The target was a DUF2911 domain-containing protein from Chitinophagaceae.

Target sequence: MKFLIGFALIFGLISCNEHKSQSPPRPTLVPKDSNLVKKDTANPYAPLDISPMDMSYFPVNYPIEKMSGKAAKLPVARVIYSRPHRQGRRIFGALLKYGEPWRLGANEATEIEFFQPVTIQNKKVPKGKYVMYCIPQQDNWQIVLNKNLNTWGLKTEPKYDAFKFEIPIQITNDPIEYFSMVFQKTDKGADLVMAWDTVLARLPIQF

Starting binder sequence: MLTEKQKQIVFFAEDYYDIAKRYIKRYLEEEGGDKEIVKELKKRLKRVVKEVLENPKNFEGMSDKELILYIFENI

Predicted structure:
Amino acid sequence: MKFLIGFALIFGLISCNEHKSQSPPRPTLVPKDSNLVKKDTANPYAPLDISPMDMSYFPVNYPIEKMSGKAAKLPVARVIYSRPHRQGRRIFGALLKYGEPWRLGANEATEIEFFQPVTIQNKKVPKGKYVMYCIPQQDNWQIVLNKNLNTWGLKTEPKYDAFKFEIPIQITNDPIEYFSMVFQKTDKGADLVMAWDTVLARLPIQF
Amino acid sequence: MLTEKQKQIVFFAEDYYDIAKRYIKRYLEEEGGDKEIVKELKKRLKRVVKEVLENPKNFEGMSDKELILYIFENI
Repeated sequence: MKFLIGFALIFGLISCNEHKSQSPPRPTLVPKDSNLVKKDTANPYAPLDISPMDMSYFPVNYPIEKMSGKAAKLPVARVIYSRPHRQGRRIFGALLKYGEPWRLGANEATEIEFFQPVTIQNKKVPKGKYVMYCIPQQDNWQIVLNKNLNTWGLKTEPKYDAFKFEIPIQITNDPIEYFSMVFQKTDKGADLVMAWDTVLARLPIQF
Repeated sequence: MLTEKQKQIVFFAEDYYDIAKRYIKRYLEEEGGDKEIVKELKKRLKRVVKEVLENPKNFEGMSDKELILYIFENI
């Protein structure tokens, strides 16, 4: 493989591109400052269908900082979702079929709220609440923002789909037992990081 | 004896207590949070969660989404 352009352009600043390594090194699967679910909370005798809720904000400490008087009146974003657990199952391509809608959680619909307009993949997303769901594929996820806020159940209502985004996935070394979503600050806004089993996906959000 | 719905409410409230504790720990350790504020937040969190754990019947009308929001918004 001729890789001279890649090597020359890098000027030896970092490791080489594409073909010696399949992708650039990735940070740890889930940030250590995320809402990690401890492994000891996975009770083997708990009913399989119990999936507690979680939520994540940007700014990440908004709920705590609001109570301390340091936060802005409104956050930028909030996601509320349930945390299904793996419990020894293969998830993507098995429990969750490729090409079929998945609610990015279990039980109740996943809801994302933007408290201001944001930009995702060069599309302007108005402030407001959206049901968010996913169509996982083998090498990417389609993330869908849907306006039907009172949906419960497994079936989606595509006629209320407002936005669709294709994002790549990363395969991780260690499986994540509980589905997790966290925001990570970036120079242009934040990434929504979503991870379960051995799959991690990032949705960059600008604001 | 708690009903099955009430047992579910108790289970979720305990999990949401753990989630909120992680936010408080992060605020203290990673954001340079004020120790006196953290002490007050831990006290408020215990109070809110204790309310749910001792009175799950009063929360049977909430969805799980409403319950986690209740706990976080009333700290």

All structures and outcomes were computed, and none was measured in an experiment.

The first candidate, Y23R, was predicted to be a better binder than the starting sequence. In helix 1, Y23 had hydrogen-bonded to the backbone of target M55 and rested against P63. Arginine gave up those contacts for a salt bridge with target D54, and pairing with this acidic strand residue probably drove the gain. As the binder repositioned, its F72 reached target Y57 and its Y16 left target M53. This candidate became the parent sequence.

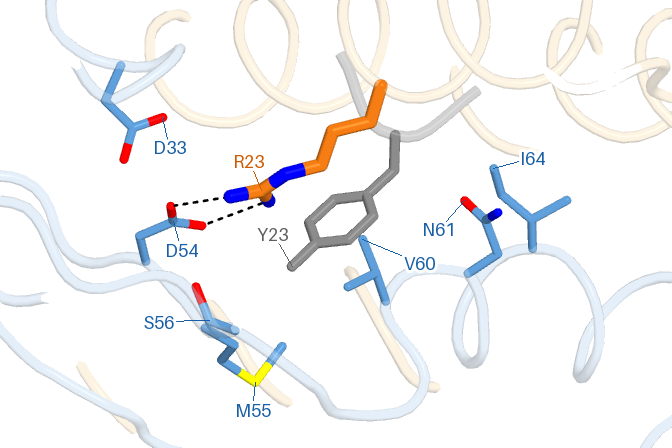
Y23R near target D54 and M55, with the old side chain in gray, the new one in orange and target residues in blue. Each close-up shows one of several predicted models, with close polar atoms joined by dashes; the text follows the consensus of the predictions, so the two can differ.

Following F72L, the binder was predicted to bind more weakly than the parent sequence. F72, in helix 3, had lain against target M55, Y57, P63 and K66. The smaller leucine kept the mostly hydrophobic part of this patch but lost K66, while binder K65 settled against target E111 in an altered pose. The lost reach may have mattered in this background, and the substitution was dropped.

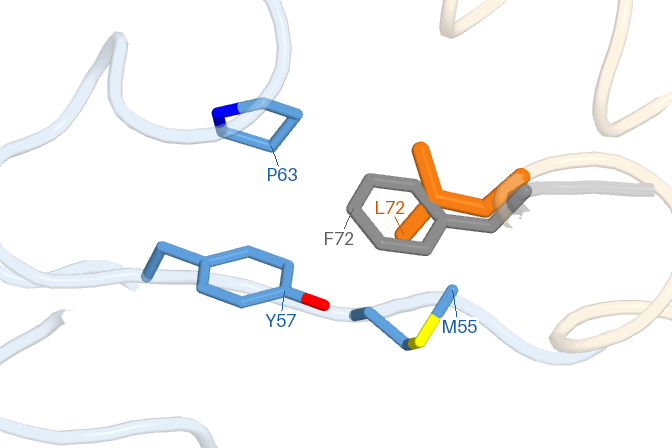
F72L with target M55, Y57 and P63, the old binder overlaid on the new pose.

D64N likely made the binder looser. D64, in helix 3, touched target M53 and made a backbone hydrogen bond to target E108, despite their like charges. Asparagine kept both contacts and removed the repulsion, which would ordinarily help. However, the binder moved, and although it gained contacts with target I50, M55 and A109, its D15 lost a salt bridge to target R83. The cost may therefore have arisen away from the substitution. D64 was retained.

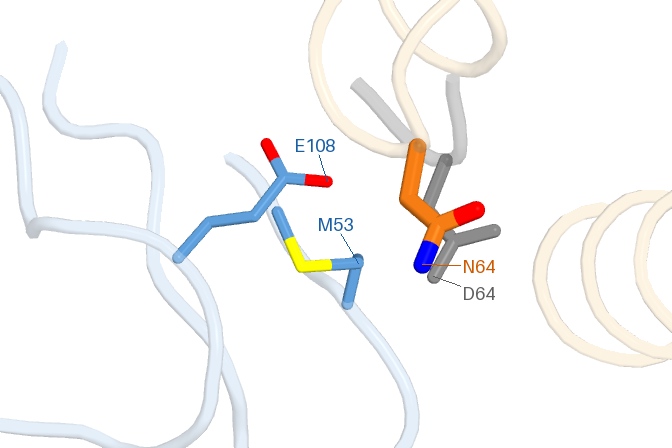
D64N with target M53 and E108.

I68M counted as a loss for predicted binding. I68, in helix 3, sat on the target strand at M53, D54 and M55. Methionine touched the same residues, and binder R23 even gained a hydrogen bond to the M55 backbone as the pose adjusted, so the contacts did not explain the loss. Compact, branched isoleucine may simply have fitted the strand better than a longer side chain. The parent sequence was unchanged.

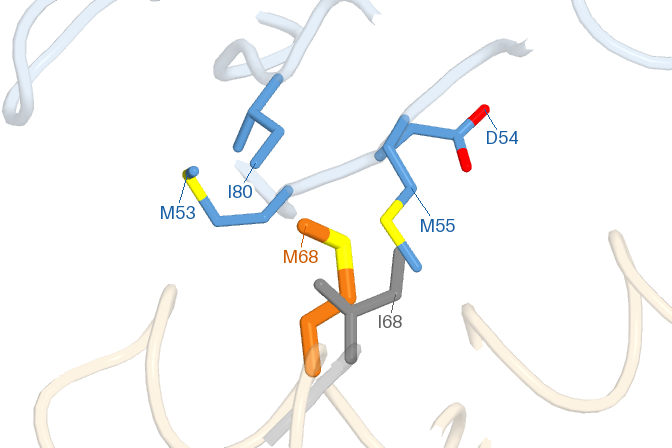
I68M with target M53, D54, M55 and I80.

If tested, E31Q would be expected to come out far behind the parent sequence. E31, in the loop after helix 1, had hydrogen-bonded to target N61. With glutamine, the binder could no longer be placed reliably on the target. Glutamine can also form hydrogen bonds, so the negative charge may have been important, but there was no dependable structure to confirm this. E31 stayed.

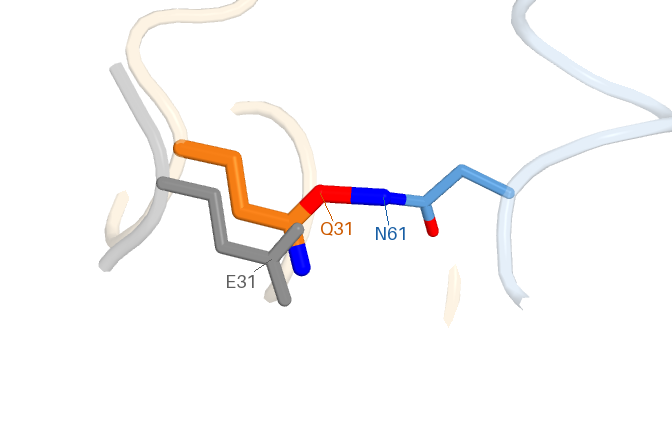
E31Q with target N61.

Relative to the parent sequence, F11L/L69N gave a much poorer predicted binder, with no well-defined binding position. F11, in helix 1, had covered target loop residues I50 and P52, and L69, in helix 3, had covered M55 and I80. The pair shrank one hydrophobic side chain and put a polar amide in place of the other. Either could have been responsible, and neither was kept.

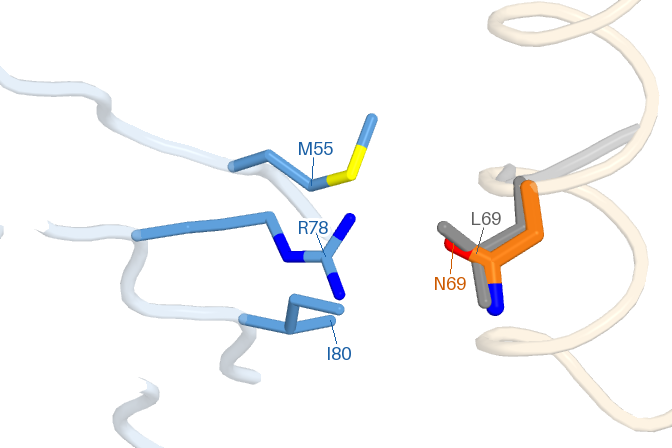
L69N with target M55, R78 and I80, the variant overlaid on the earlier design's pose.

With F72I, the modelled binder bound far more weakly. The contacts of F72 with target M55, Y57, P63 and K66 gave way to an uncertain docking arrangement. Leucine, which is the same size as isoleucine, had still docked, suggesting that shape mattered here. Isoleucine branches next to the backbone, which may have suited this patch or the helix poorly. The candidate was discarded.

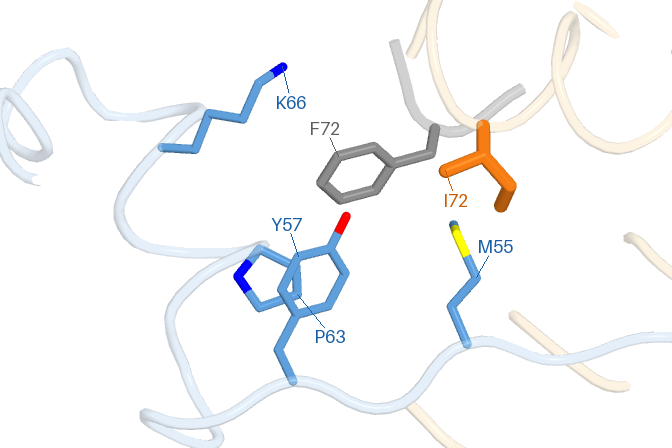
F72I with target M55, Y57, P63 and K66, the variant overlaid on the earlier design's pose.

S63D likely made the binder much looser, leaving no trustworthy model of the complex. S63, in the loop before helix 3, had only grazed target E108. Aspartate added a negative charge near both that glutamate and the binder's own D64, so repulsion was a plausible cause. The parent sequence kept its serine.

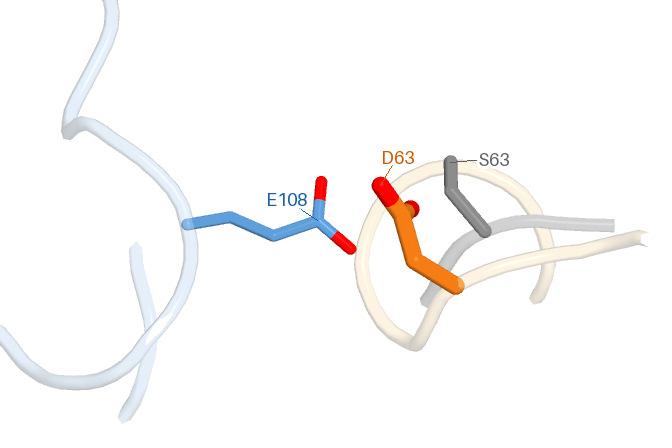
S63D with target E108, the variant overlaid on the earlier design's pose.

F12I was about neutral for predicted binding. In helix 1, F12 had leaned on target S51 and P52, whereas isoleucine met M53. In the accompanying shift, binder R23 hydrogen-bonded to the backbone of target M55 and binder D64 came to rest against target E108. Exchanging one hydrophobic contact for another seemed to be an even trade, and the parent sequence stood.

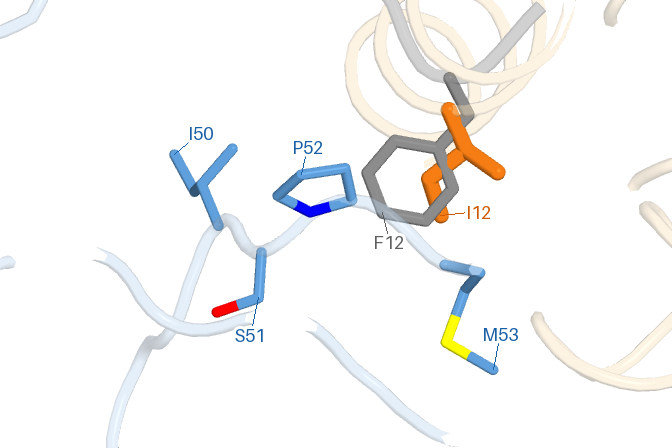
F12I with target I50, S51, P52 and M53.

In a test, F12I/I75A would be expected to finish ahead of the parent sequence. I12 again traded target S51 and P52 for M53. At the binder's C-terminus, I75 had touched target M67, while alanine made no lasting contact. In the new pose, binder R44 met M67, binder I24 met target I64, and R23 again bonded to the M55 backbone. Since F12I alone had been neutral, the gain appeared to require I75A, though possibly only in combination. Trimming the terminal side chain may have let helices 1 and 2 settle against the target helix bearing I64 and M67. Both substitutions entered the parent sequence.

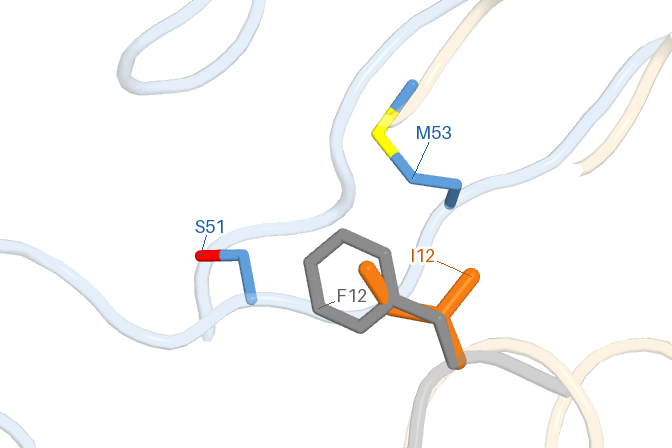
F12I with target S51 and M53, the old binder overlaid on the new pose.

Compared with this parent sequence, E40K/D64R produced a far poorer binder in the prediction. E40, in helix 2, had touched target M67, and lysine did not hold that contact. R64 stayed against target M53 and E108, replaced the charge repulsion with a salt bridge to E108, and hydrogen-bonded to the backbone of target S51. Yet the binder shifted, and both position 64 and K65 lost their backbone hydrogen bonds to E108. Those bonds may have been worth more than the new salt bridge, although the effects of the two substitutions could not be separated. Both were dropped.

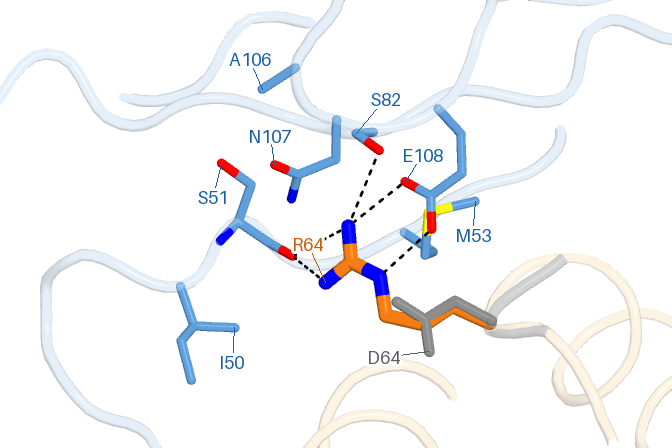
D64R with target S51, M53 and E108, the old binder overlaid on the new pose.

After E14Q, the binder was predicted to bind about as strongly as before. Neither side chain at this helix 1 position touched the target consistently, which probably explained why the charge was dispensable. Elsewhere, binder R44 hydrogen-bonded to the backbone of target M67 and binder A75 touched the same residue, without evident benefit. E14 was retained.

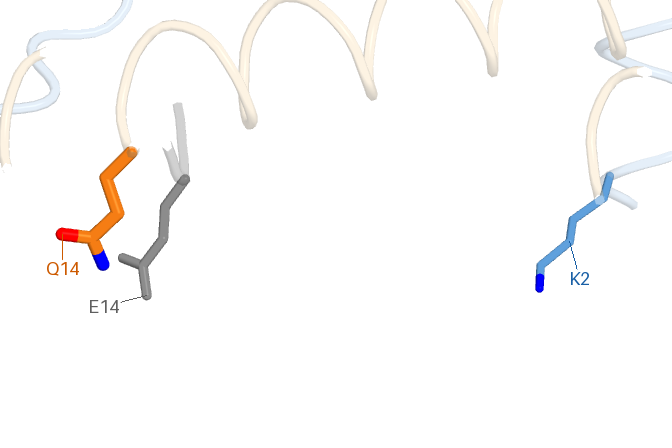
E14Q with target K2.

D15V likely left the binder neither tighter nor looser. Both aspartate and valine at this helix 1 position lay against target P52, though the pose moved. In this parent sequence the contact apparently did not need a charge, and making it more hydrophobic brought no clear gain. The substitution was not adopted.

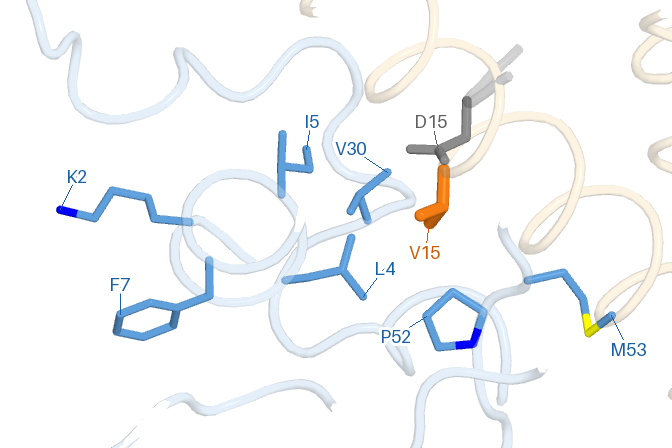
D15V with nearby target residues including K2, P52 and M53.

F72L, now made in the background containing F12I/I75A, counted as a win for predicted binding. As before, the pose shifted and leucine kept target M55, Y57 and P63 while losing K66. The same local change had thus given opposite outcomes, which these contacts did not explain. Position 75 lies about a helical turn away, so I75A may have changed which side chain fitted best at 72, but F12I could also have contributed. F72L was carried forward.

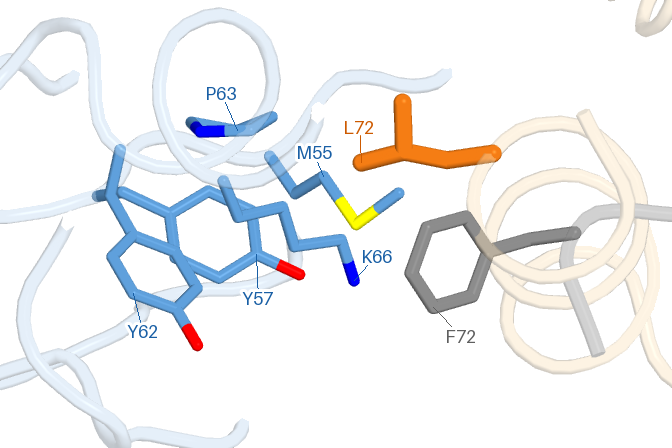
F72L with target M55, Y57, Y62, P63 and K66.

If I68W were tested, it would be expected to fall far behind the parent sequence. I68 had contacted target M53, D54, M55 and I80, and tryptophan kept the M53–M55 stretch but lost I80. Its neighbours also came loose: binder D64 no longer pressed against target E108, K65 left M53, and L72 left P63. A new salt bridge from binder K65 to target E111 did not compensate. The bulky ring probably displaced helix 3, consistent with the earlier preference for isoleucine over methionine. I68 was kept.

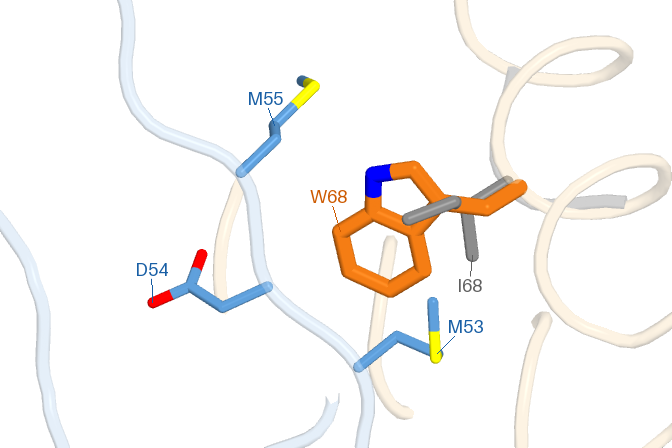
I68W with target M53, D54 and M55, the old binder overlaid on the new pose.

The best design overall carried F12I/Y23R/F72L/I75A. It had a confidently modelled interface and was predicted to bind far better than the starting sequence.

Final binder sequence: MLTEKQKQIVFIAEDYYDIAKRRIKRYLEEEGGDKEIVKELKKRLKRVVKEVLENPKNFEGMSDKELILYILENA

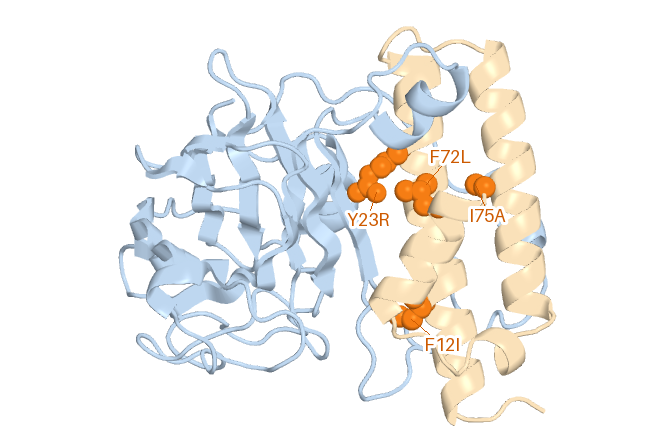
The final complex, with the target in pale blue, the binder in pale orange and the substituted side chains as orange spheres.

The predictions favored a binder that covered the target's M53–Y57 strand and nearby I80 with moderately sized hydrophobic side chains: isoleucine at binder position 68, leucine at 69 and, in the final background, leucine at 72. Arginine at 23 complemented this by pairing with target D54 and the M55 backbone. On one side, binder F11 and I12 covered target I50 and P52. On the other, binder I24, Y27, I37, L41 and R44 gathered around target I64 and M67, although those positions were not varied. Among the polar contacts, the models favored glutamate at 31 for target N61, and an intact D64 and K65 with their backbone hydrogen bonds to target E108.

Binder positions 14 and 15 tolerated the uncharged replacements tried, and alanine at 75 was favored alongside I12. The predictions argued against longer or bulkier residues at 68, isoleucine at 72, an acid at 63, glutamine at 31, and the F11L/L69N and E40K/D64R pairs. They also gave no support to replacing D64 merely to relieve its like-charge contact with target E108.